Student: The target is the microcin J25-processing protein McjB C-terminal domain-containing protein from Brevibacterium: MVVPRPSFNGGIIRRVRTLVTIGSAKLLATRRPATIEKILRRVAVRCRPATAESSLSLRRDVEALSVTCAGEGCLPRSIAICLLSAQAGLRWPTWKTGVTLEPFRAHAWVECGDKPIGEPKDFRAGDYLVTIEIGAGRDW

The starting design is a 67-residue minibinder: QKFKEKPTPKEKEVFRTLLKQYDDAEEDSDEKKQAKKNLKDAYAYFGGKGDPSPEEIAEQFREAVAN

Predicted starting complex, target first:
């Protein structure tokens, strides 16, 4: 099902920066899971927790500028949200990957305060076995 | 085609569960078809390369769990 994309509400500099970061996230998403985890942990270690409001806004920006990230591309989407959050002020939503087993399905998403950000209404994080979890490295 | 030399405990749990589904399913059943697909999807998800058969994937998962 195709979900309508939000409109991008930033100036041209922010649009270009967001597009570059989406491209980087898509490239990183093609790498092995261990590589993705290593790089994201290195970025997250310098960051404080993000807010739910800012994370949702970044998710909408990513979806506005990438058809893949608005639809089936949960991995590059989740990575892009995290990288943009780090760029915007060293903030980091908790990045998670998880699987179900009957049937096998994989998903990647972000959370703030154990709350999934921007996922469909019927999404239940508790149905997933979380395989990677990367929170902000600095407490607040 | 080396696969997951040092799986985490959670990754081992996934591999054991998928192996049980595969091993327990009756050949030519819908359950076996689903178990084979699950092995292929999990193999790709965890960084596996190529397109090995479900039987080859199952062996790689057994080796990974044993480590």
């Amino acid at each position: 099902m195709v979900v309508p994309r939000p409109s991008f509400n930033g100036g041209i500099i922010r649009r270009v920066r967001t597009l570059v970061t989406i491209g980087s996230a898509k490239l990183l998403a093609t790498r092995r899971p261990a590589t993705i985890e290593k790089i994201l942990r290195r970025v997250a270690v310098r960051c404080r927790p993000a807010t739910a409001e800012s994370s949702l806004s970044l998710r909408r920006d990513v979806e506005a500028l990438s058809v893949t990230c608005a639809g089936e591309g949960c991995l590059p989407r989740s990575i892009a949200i995290c990288l943009l959050s780090a760029q915007a002020g060293l903030r980091w939503p908790t990045w998670k990957t998880g699987v179900t087993l009957e049937p096998f399905r994989a998903h990647a998403w972000v959370e703030c305060g154990d709350k999934p950000i921007g996922e469909p209404k019927d999404f239940r994080a508790g149905d997933y076995l979380v395989t990677i979890e990367i929170g902000a490295g600095r407490d607040w | 085609q080396k696969f997951k030399e040092k799986p985490t405990p959670k990754e081992k749990e996934v591999f054991r569960t998928l192996l049980k589904q595969y091993d327990d399913a009756e050949e030519d059943s819908d359950e076996k078809k689903q178990a084979k697909k699950n092995l292929k999807d999990a193999y790709a998800y965890f960084g596996g390369k190529g397109d090995p058969s479900p039987e080859e994937i199952a062996e790689q998962f057994r080796e990974a769990v044993a480590n």

Where do they meet?

Tutor: The structures and binding effects here all come from calculation rather than experiment. The target offers a loop carrying L101, E102, P103 and F104, beside strands carrying T97, V99, A106 and T131. On binder helix 1, V14 and T17 rest against target L101, and Q21 hydrogen-bonds to its backbone. Target F104 meets binder L18 and, from helix 2, N38, D41, A42 and Y45.

Student: What does the mutation K49N do in the binder?

Tutor: It is predicted to be neutral. K49, in a loop, lies against target R32, putting two positive charges close together. Asparagine removes that pairing but only grazes R32, so the effects may cancel. The starting design remains the template, the best so far, on which the next candidate is built.

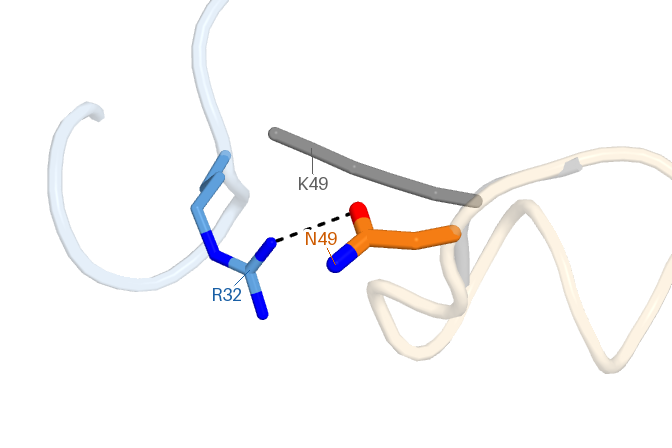
K49N beside target R32, with the old side chain gray, the new one orange and target residues blue. Here and below, any dashes link polar atoms that lie close in one sampled model; some don't hold up in repeat predictions, and the text doesn't count them.

Student: And K10I, in helix 1?

Tutor: K10I is predicted to strengthen binding and joins the template. Lysine just brushes target V130, and isoleucine brushes V130 and T131. Meanwhile, binder L18 loses contact with target F104, and binder G47 loses its backbone hydrogen bond to target R32. These contacts don't explain the gain.

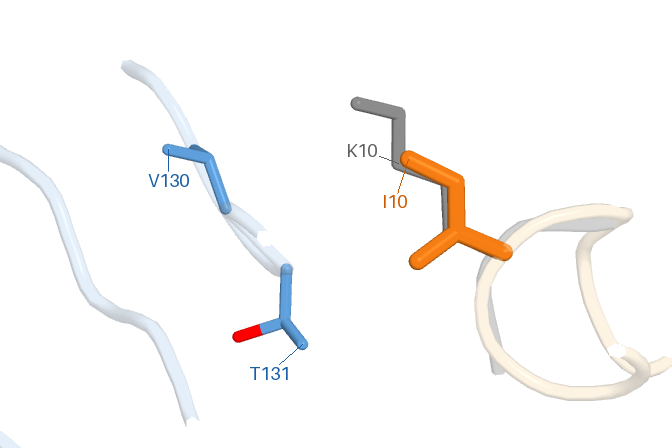
K10I with target V130 and T131.

Student: What about Y45S/F46L, in helix 2?

Tutor: The calculation strongly disfavors it. Y45 hydrogen-bonds to target T97 and T131 and lies against V99, F104 and A106, while F46 leans on T131. The candidate cannot be placed reliably, so its contacts are unknown. Losing two aromatic rings plausibly removes too much packing surface.

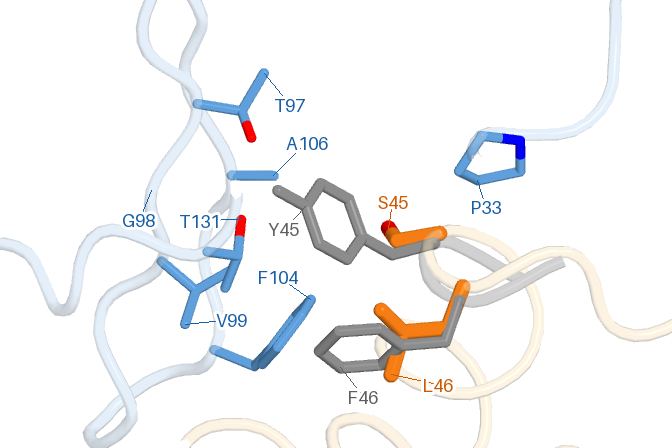
Y45S/F46L laid onto the template's pose, near target T97, V99, F104, A106 and T131.

Student: How does Q21R/N38D fare?

Tutor: It is predicted to strengthen binding greatly, and both mutations are carried forward. R21 keeps the hydrogen bond to the target's L101 backbone, and rests against E102 where glutamine made a hydrogen bond. D38 keeps asparagine's packing and backbone hydrogen bond at target F104 and adds contact with P103. Binder Q34 also reaches P103, and L18 regains F104. The loop seems more fully enclosed, though neither mutation alone can take the credit.

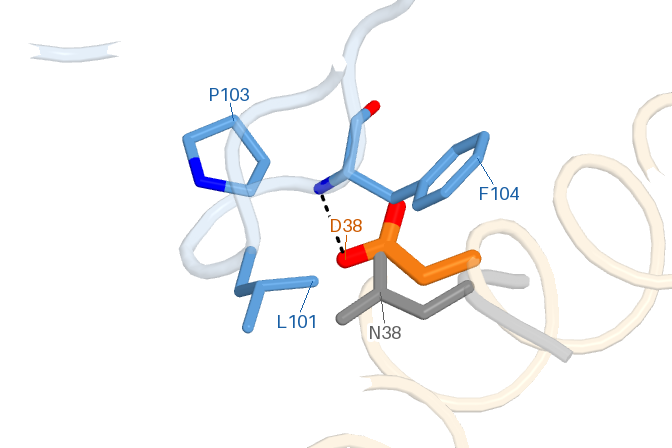
N38D with target L101, P103 and F104.

Student: What happens with Y45Q?

Tutor: Binding is predicted to be much weaker. Glutamine still touches target F104 and A106, but loses tyrosine's contacts with T97, V99 and T131, and binder Q34 and D38 leave P103. A flexible polar side chain apparently cannot replace the broad ring.

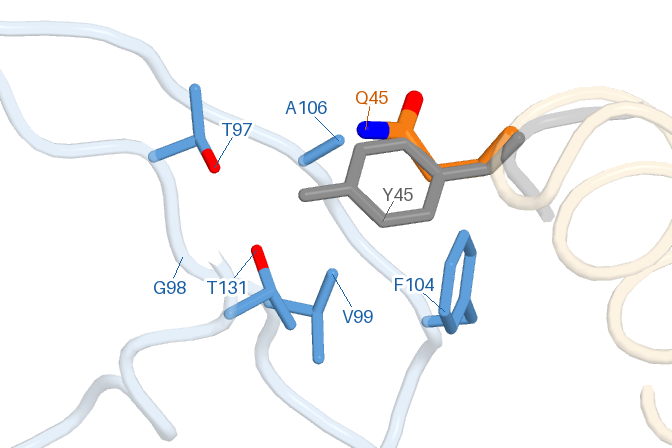
Y45Q among target T97, V99, F104, A106 and T131.

Student: And D38I?

Tutor: That is predicted to be highly deleterious. Isoleucine touches target F104, but its side chain cannot hydrogen-bond to the backbone. Contact with P103 disappears at binder positions 34 and 38, and Y45 loses F104 while gaining a bond to the target's G98 backbone. This suggests that position 38 needs more than bulk.

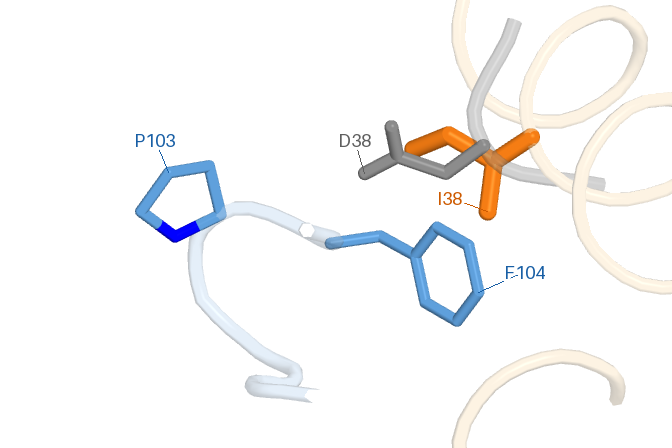
D38I with target P103 and F104.

Student: What does D38N/Y45F give?

Tutor: It is predicted to weaken binding. N38 stays against target F104 but lacks the backbone bond and the P103 contact. F45 meets target T97, V99 and A106, without the hydroxyl that bonded to T97 and T131. A new salt bridge from binder R21 to target E102 apparently doesn't compensate, and either mutation could account for the loss.

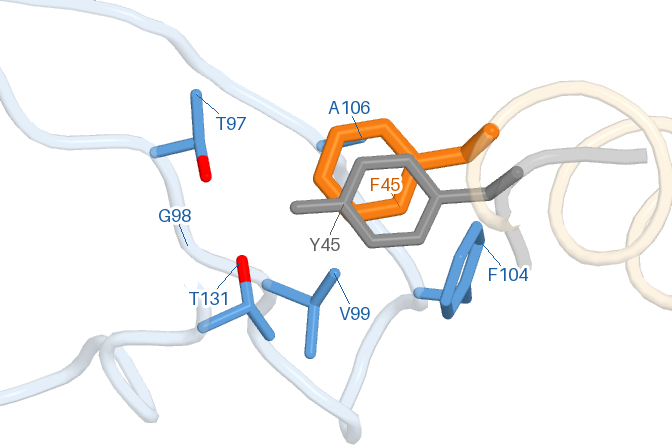
Y45F among target T97, V99, F104, A106 and T131.

Student: How about D38S?

Tutor: D38S is strongly disfavored by the calculation. Serine hardly reaches target F104, and both the backbone bond and the P103 contacts are gone. Although polar, it is probably too short to do aspartate's job.

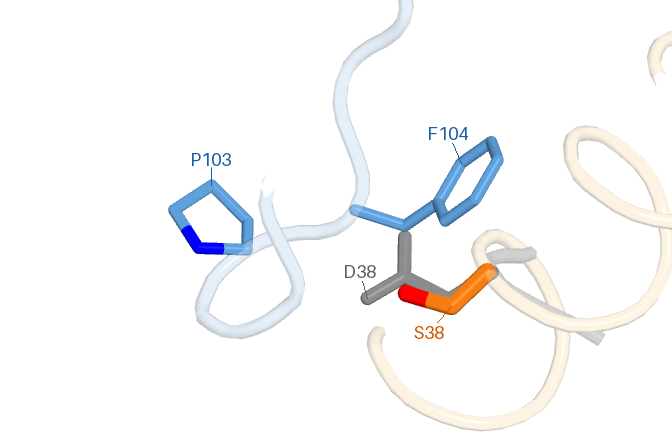
D38S with target P103 and F104.

Student: And D41T, a turn further along helix 2?

Tutor: It is predicted to be deleterious. Both residues lie against target F104, while binder Y45 loses its packing against T131. Threonine's beta branch often suits helices poorly, but the contacts give no clear cause.

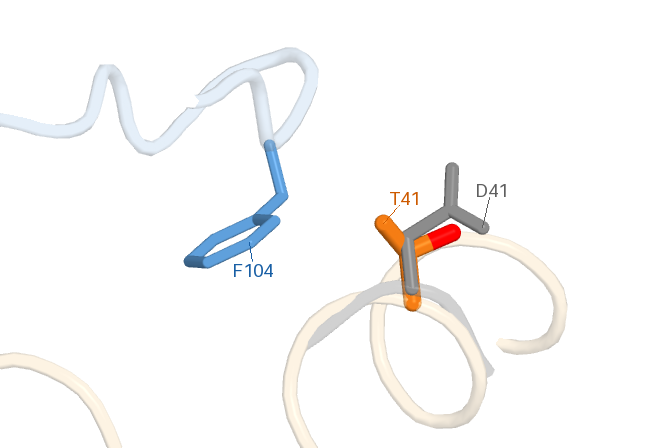
D41T beside target F104.

Student: What does V14E/L18D do to the prediction?

Tutor: The pair is predicted to weaken binding sharply. V14 and L18 cover target L101 and F104 respectively, and no dependable arrangement emerges for the candidate. Carboxylates are costly to strip of water, so they likely suit these hydrophobic partners badly.

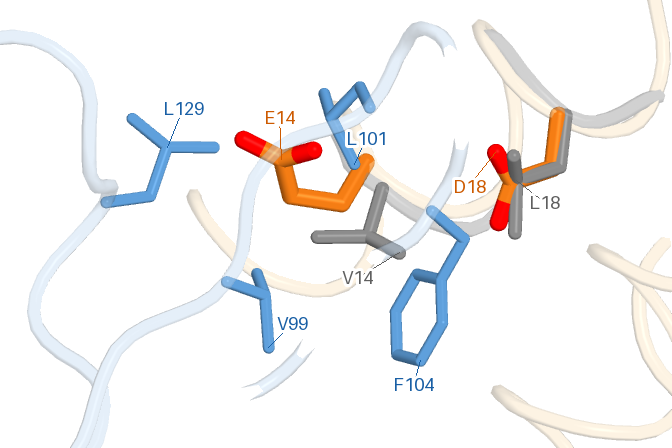
V14E/L18D laid onto the template's pose, near target V99, L101, F104 and L129.

Student: And K4M?

Tutor: It is predicted to be neutral, so the template keeps K4. Neither side chain at this loop position makes lasting contact with the target. Binder Y45 loses its packing against T131 here too, so that loss alone is unlikely to explain the D41T result.

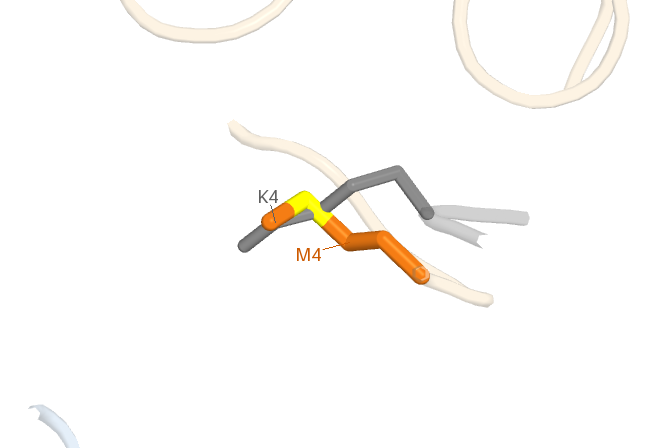
K4M, with no target residue close enough to draw.

Student: How does Y45W fare?

Tutor: Y45W is predicted to be beneficial and enters the template. Tryptophan gives up the hydrogen bonds to target T97 and T131 and the packing against V99 and T131. It keeps F104 and A106 and now lies against T97 and H107. The larger ring's fit along the strands seems to outweigh the lost bonds.

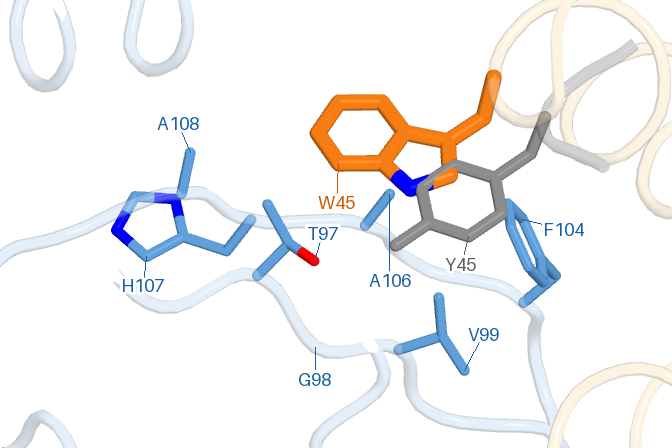
Y45W among target T97, V99, F104, A106 and H107.

Student: What about I10Y?

Tutor: The calculation disfavors it heavily. In the current template, I10 rests on target L129. Tyrosine keeps that contact, bonds to the L129 backbone and reaches T131, while binder F46 loses T131. The ring may displace F46, a reminder that new contacts can come at a neighbor's expense.

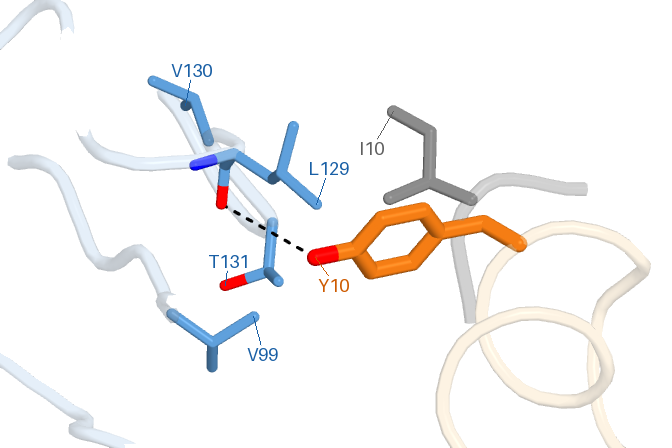
I10Y with target V99, L129, V130 and T131.

Student: And D41W?

Tutor: It is predicted to weaken binding. Tryptophan touches target F104 as aspartate does, but binder D38 loses its bond to the F104 backbone, and both Q34 and D38 lose P103. The added bulk may disturb the neighboring hold on the loop.

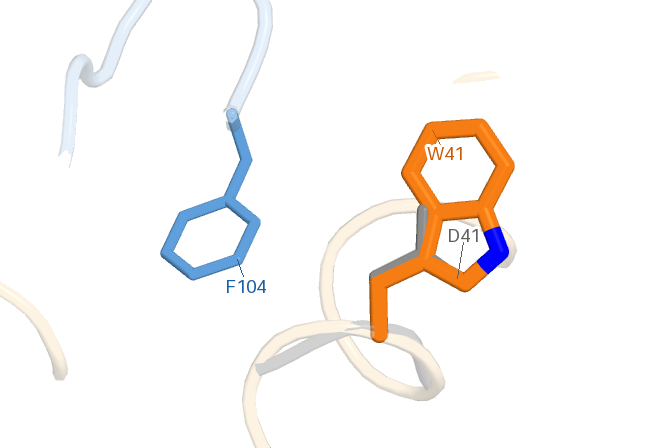
D41W beside target F104.

Student: What comes of D38N/A42V?

Tutor: This candidate is predicted to be severely deleterious. In the template, both positions meet target F104, and D38 also touches P103. The candidate has no trustworthy placement, so crowding around F104 is only a guess.

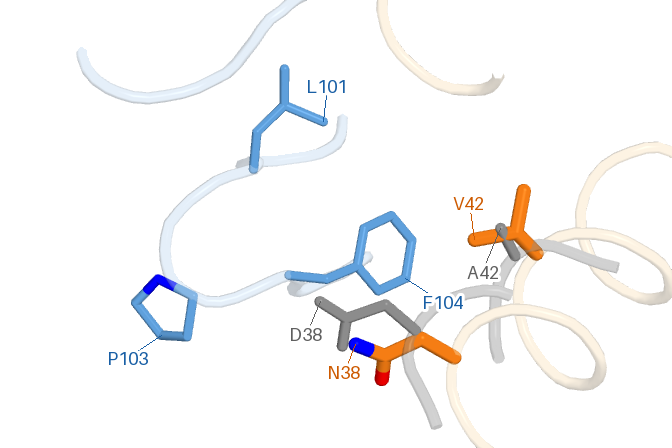
D38N/A42V with target L101, P103 and F104.

Student: And V14L/T17I, in helix 1?

Tutor: It is predicted to weaken binding substantially. Both original residues sit against target L101. L14 keeps that contact and adds V99, but I17 only skims L101, and binder F46 loses T131. Shape seems to matter here as well as hydrophobicity, though the two mutations can't be separated.

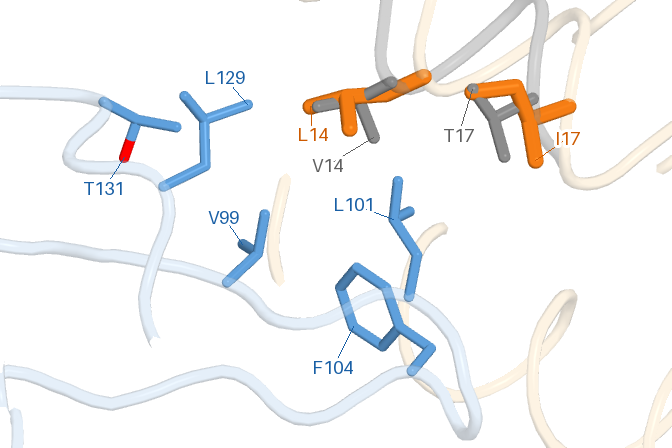
V14L/T17I with target V99, L101, F104, L129 and T131.

Student: What if I10K/D38N restores two starting residues?

Tutor: That is disfavored by the calculation. K10 still meets target L129 and adds a bond to the V130 backbone. N38 keeps the F104 backbone bond but loses P103, as does binder Q34, and F46 leaves target T131. The lost packing may matter more than the added bond.

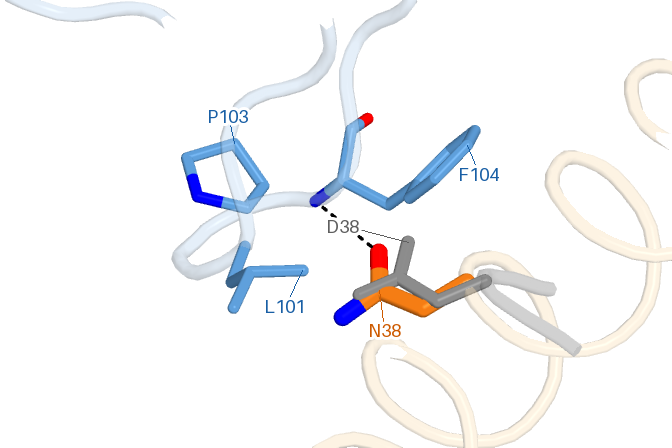
D38N with target L101, P103 and F104.

Student: How about W45F?

Tutor: W45F is predicted to be deleterious. Phenylalanine retains target F104 and A106 and picks up V99, but loses T97 and H107. The smaller ring presumably spans the strands less well.

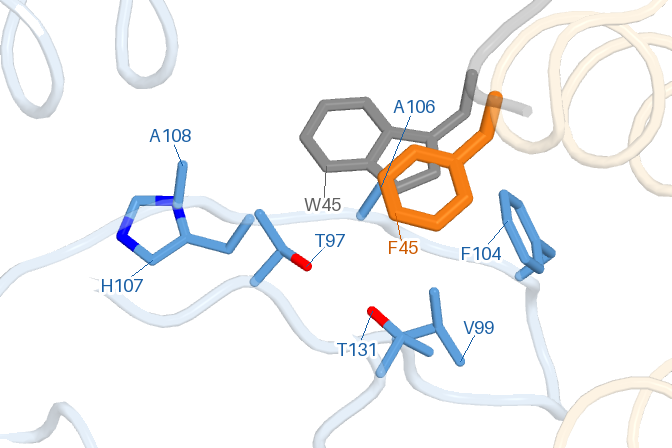
W45F among target T97, V99, F104, A106 and H107.

Student: And A42V by itself?

Tutor: It is predicted to weaken binding greatly. Valine still touches target F104, but binder L18 loses that ring, and Q34 and D38 lose P103. Alanine probably lets the loop sit close, where valine wedges it away. This mutation could be enough to explain the D38N/A42V result.

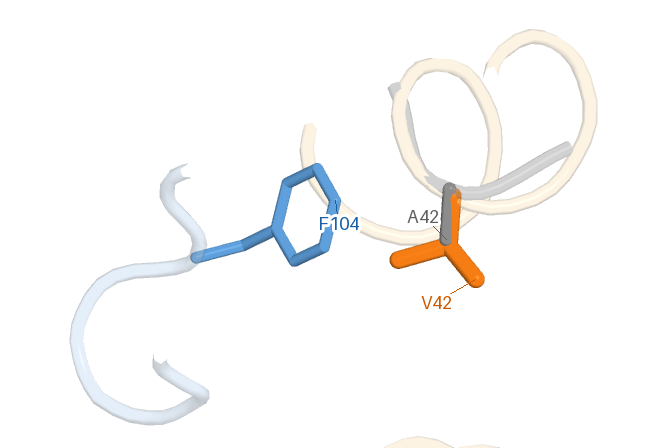
A42V beside target F104.

Student: Which design comes out best overall?

Tutor: The one carrying K10I/Q21R/N38D/Y45W. It is predicted to bind much more strongly than the starting design, with a confidently modelled interface. Its sequence is: QKFKEKPTPIEKEVFRTLLKRYDDAEEDSDEKKQAKKDLKDAYAWFGGKGDPSPEEIAEQFREAVAN

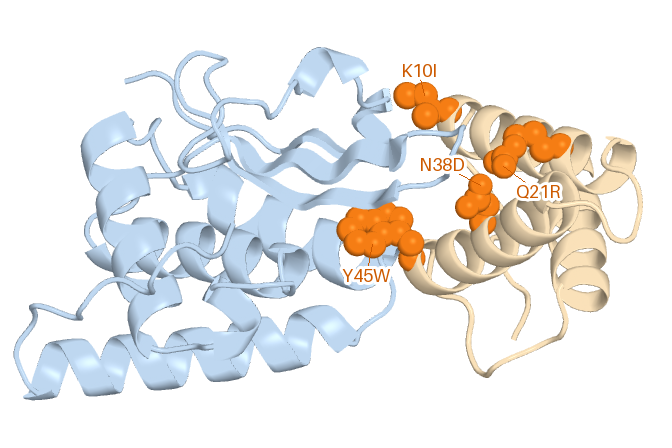
The final complex, with the target pale blue, the binder pale orange and side chains that differ from the start as orange spheres.

Student: So what does this target want from a binder?

Tutor: The predictions favor a close fit around the target loop from L101 to F104. Binder V14 and T17 cover L101, while L18, D38, D41, A42, W45 and F46 surround F104. R21 and D38, favored as a pair, hydrogen-bond to the loop's backbone. Aspartate does best among the residues tried at 38, where it also joins Q34 against target P103. Over the target's strands, the calculation prefers a large aromatic at binder position 45, tryptophan most of all, and isoleucine at 10 beside target L129.

The predictions also favor keeping alanine at 42 and aspartate at 41. They argue against serine or isoleucine at 38, glutamine at 45, tyrosine at 10, paired negative charges at 14 and 18, and enlarging 14 and 17 together. Several disfavored candidates keep their own contact while their neighbors lose theirs, so the favored side chains appear to be those that fit without unseating the rest of the interface.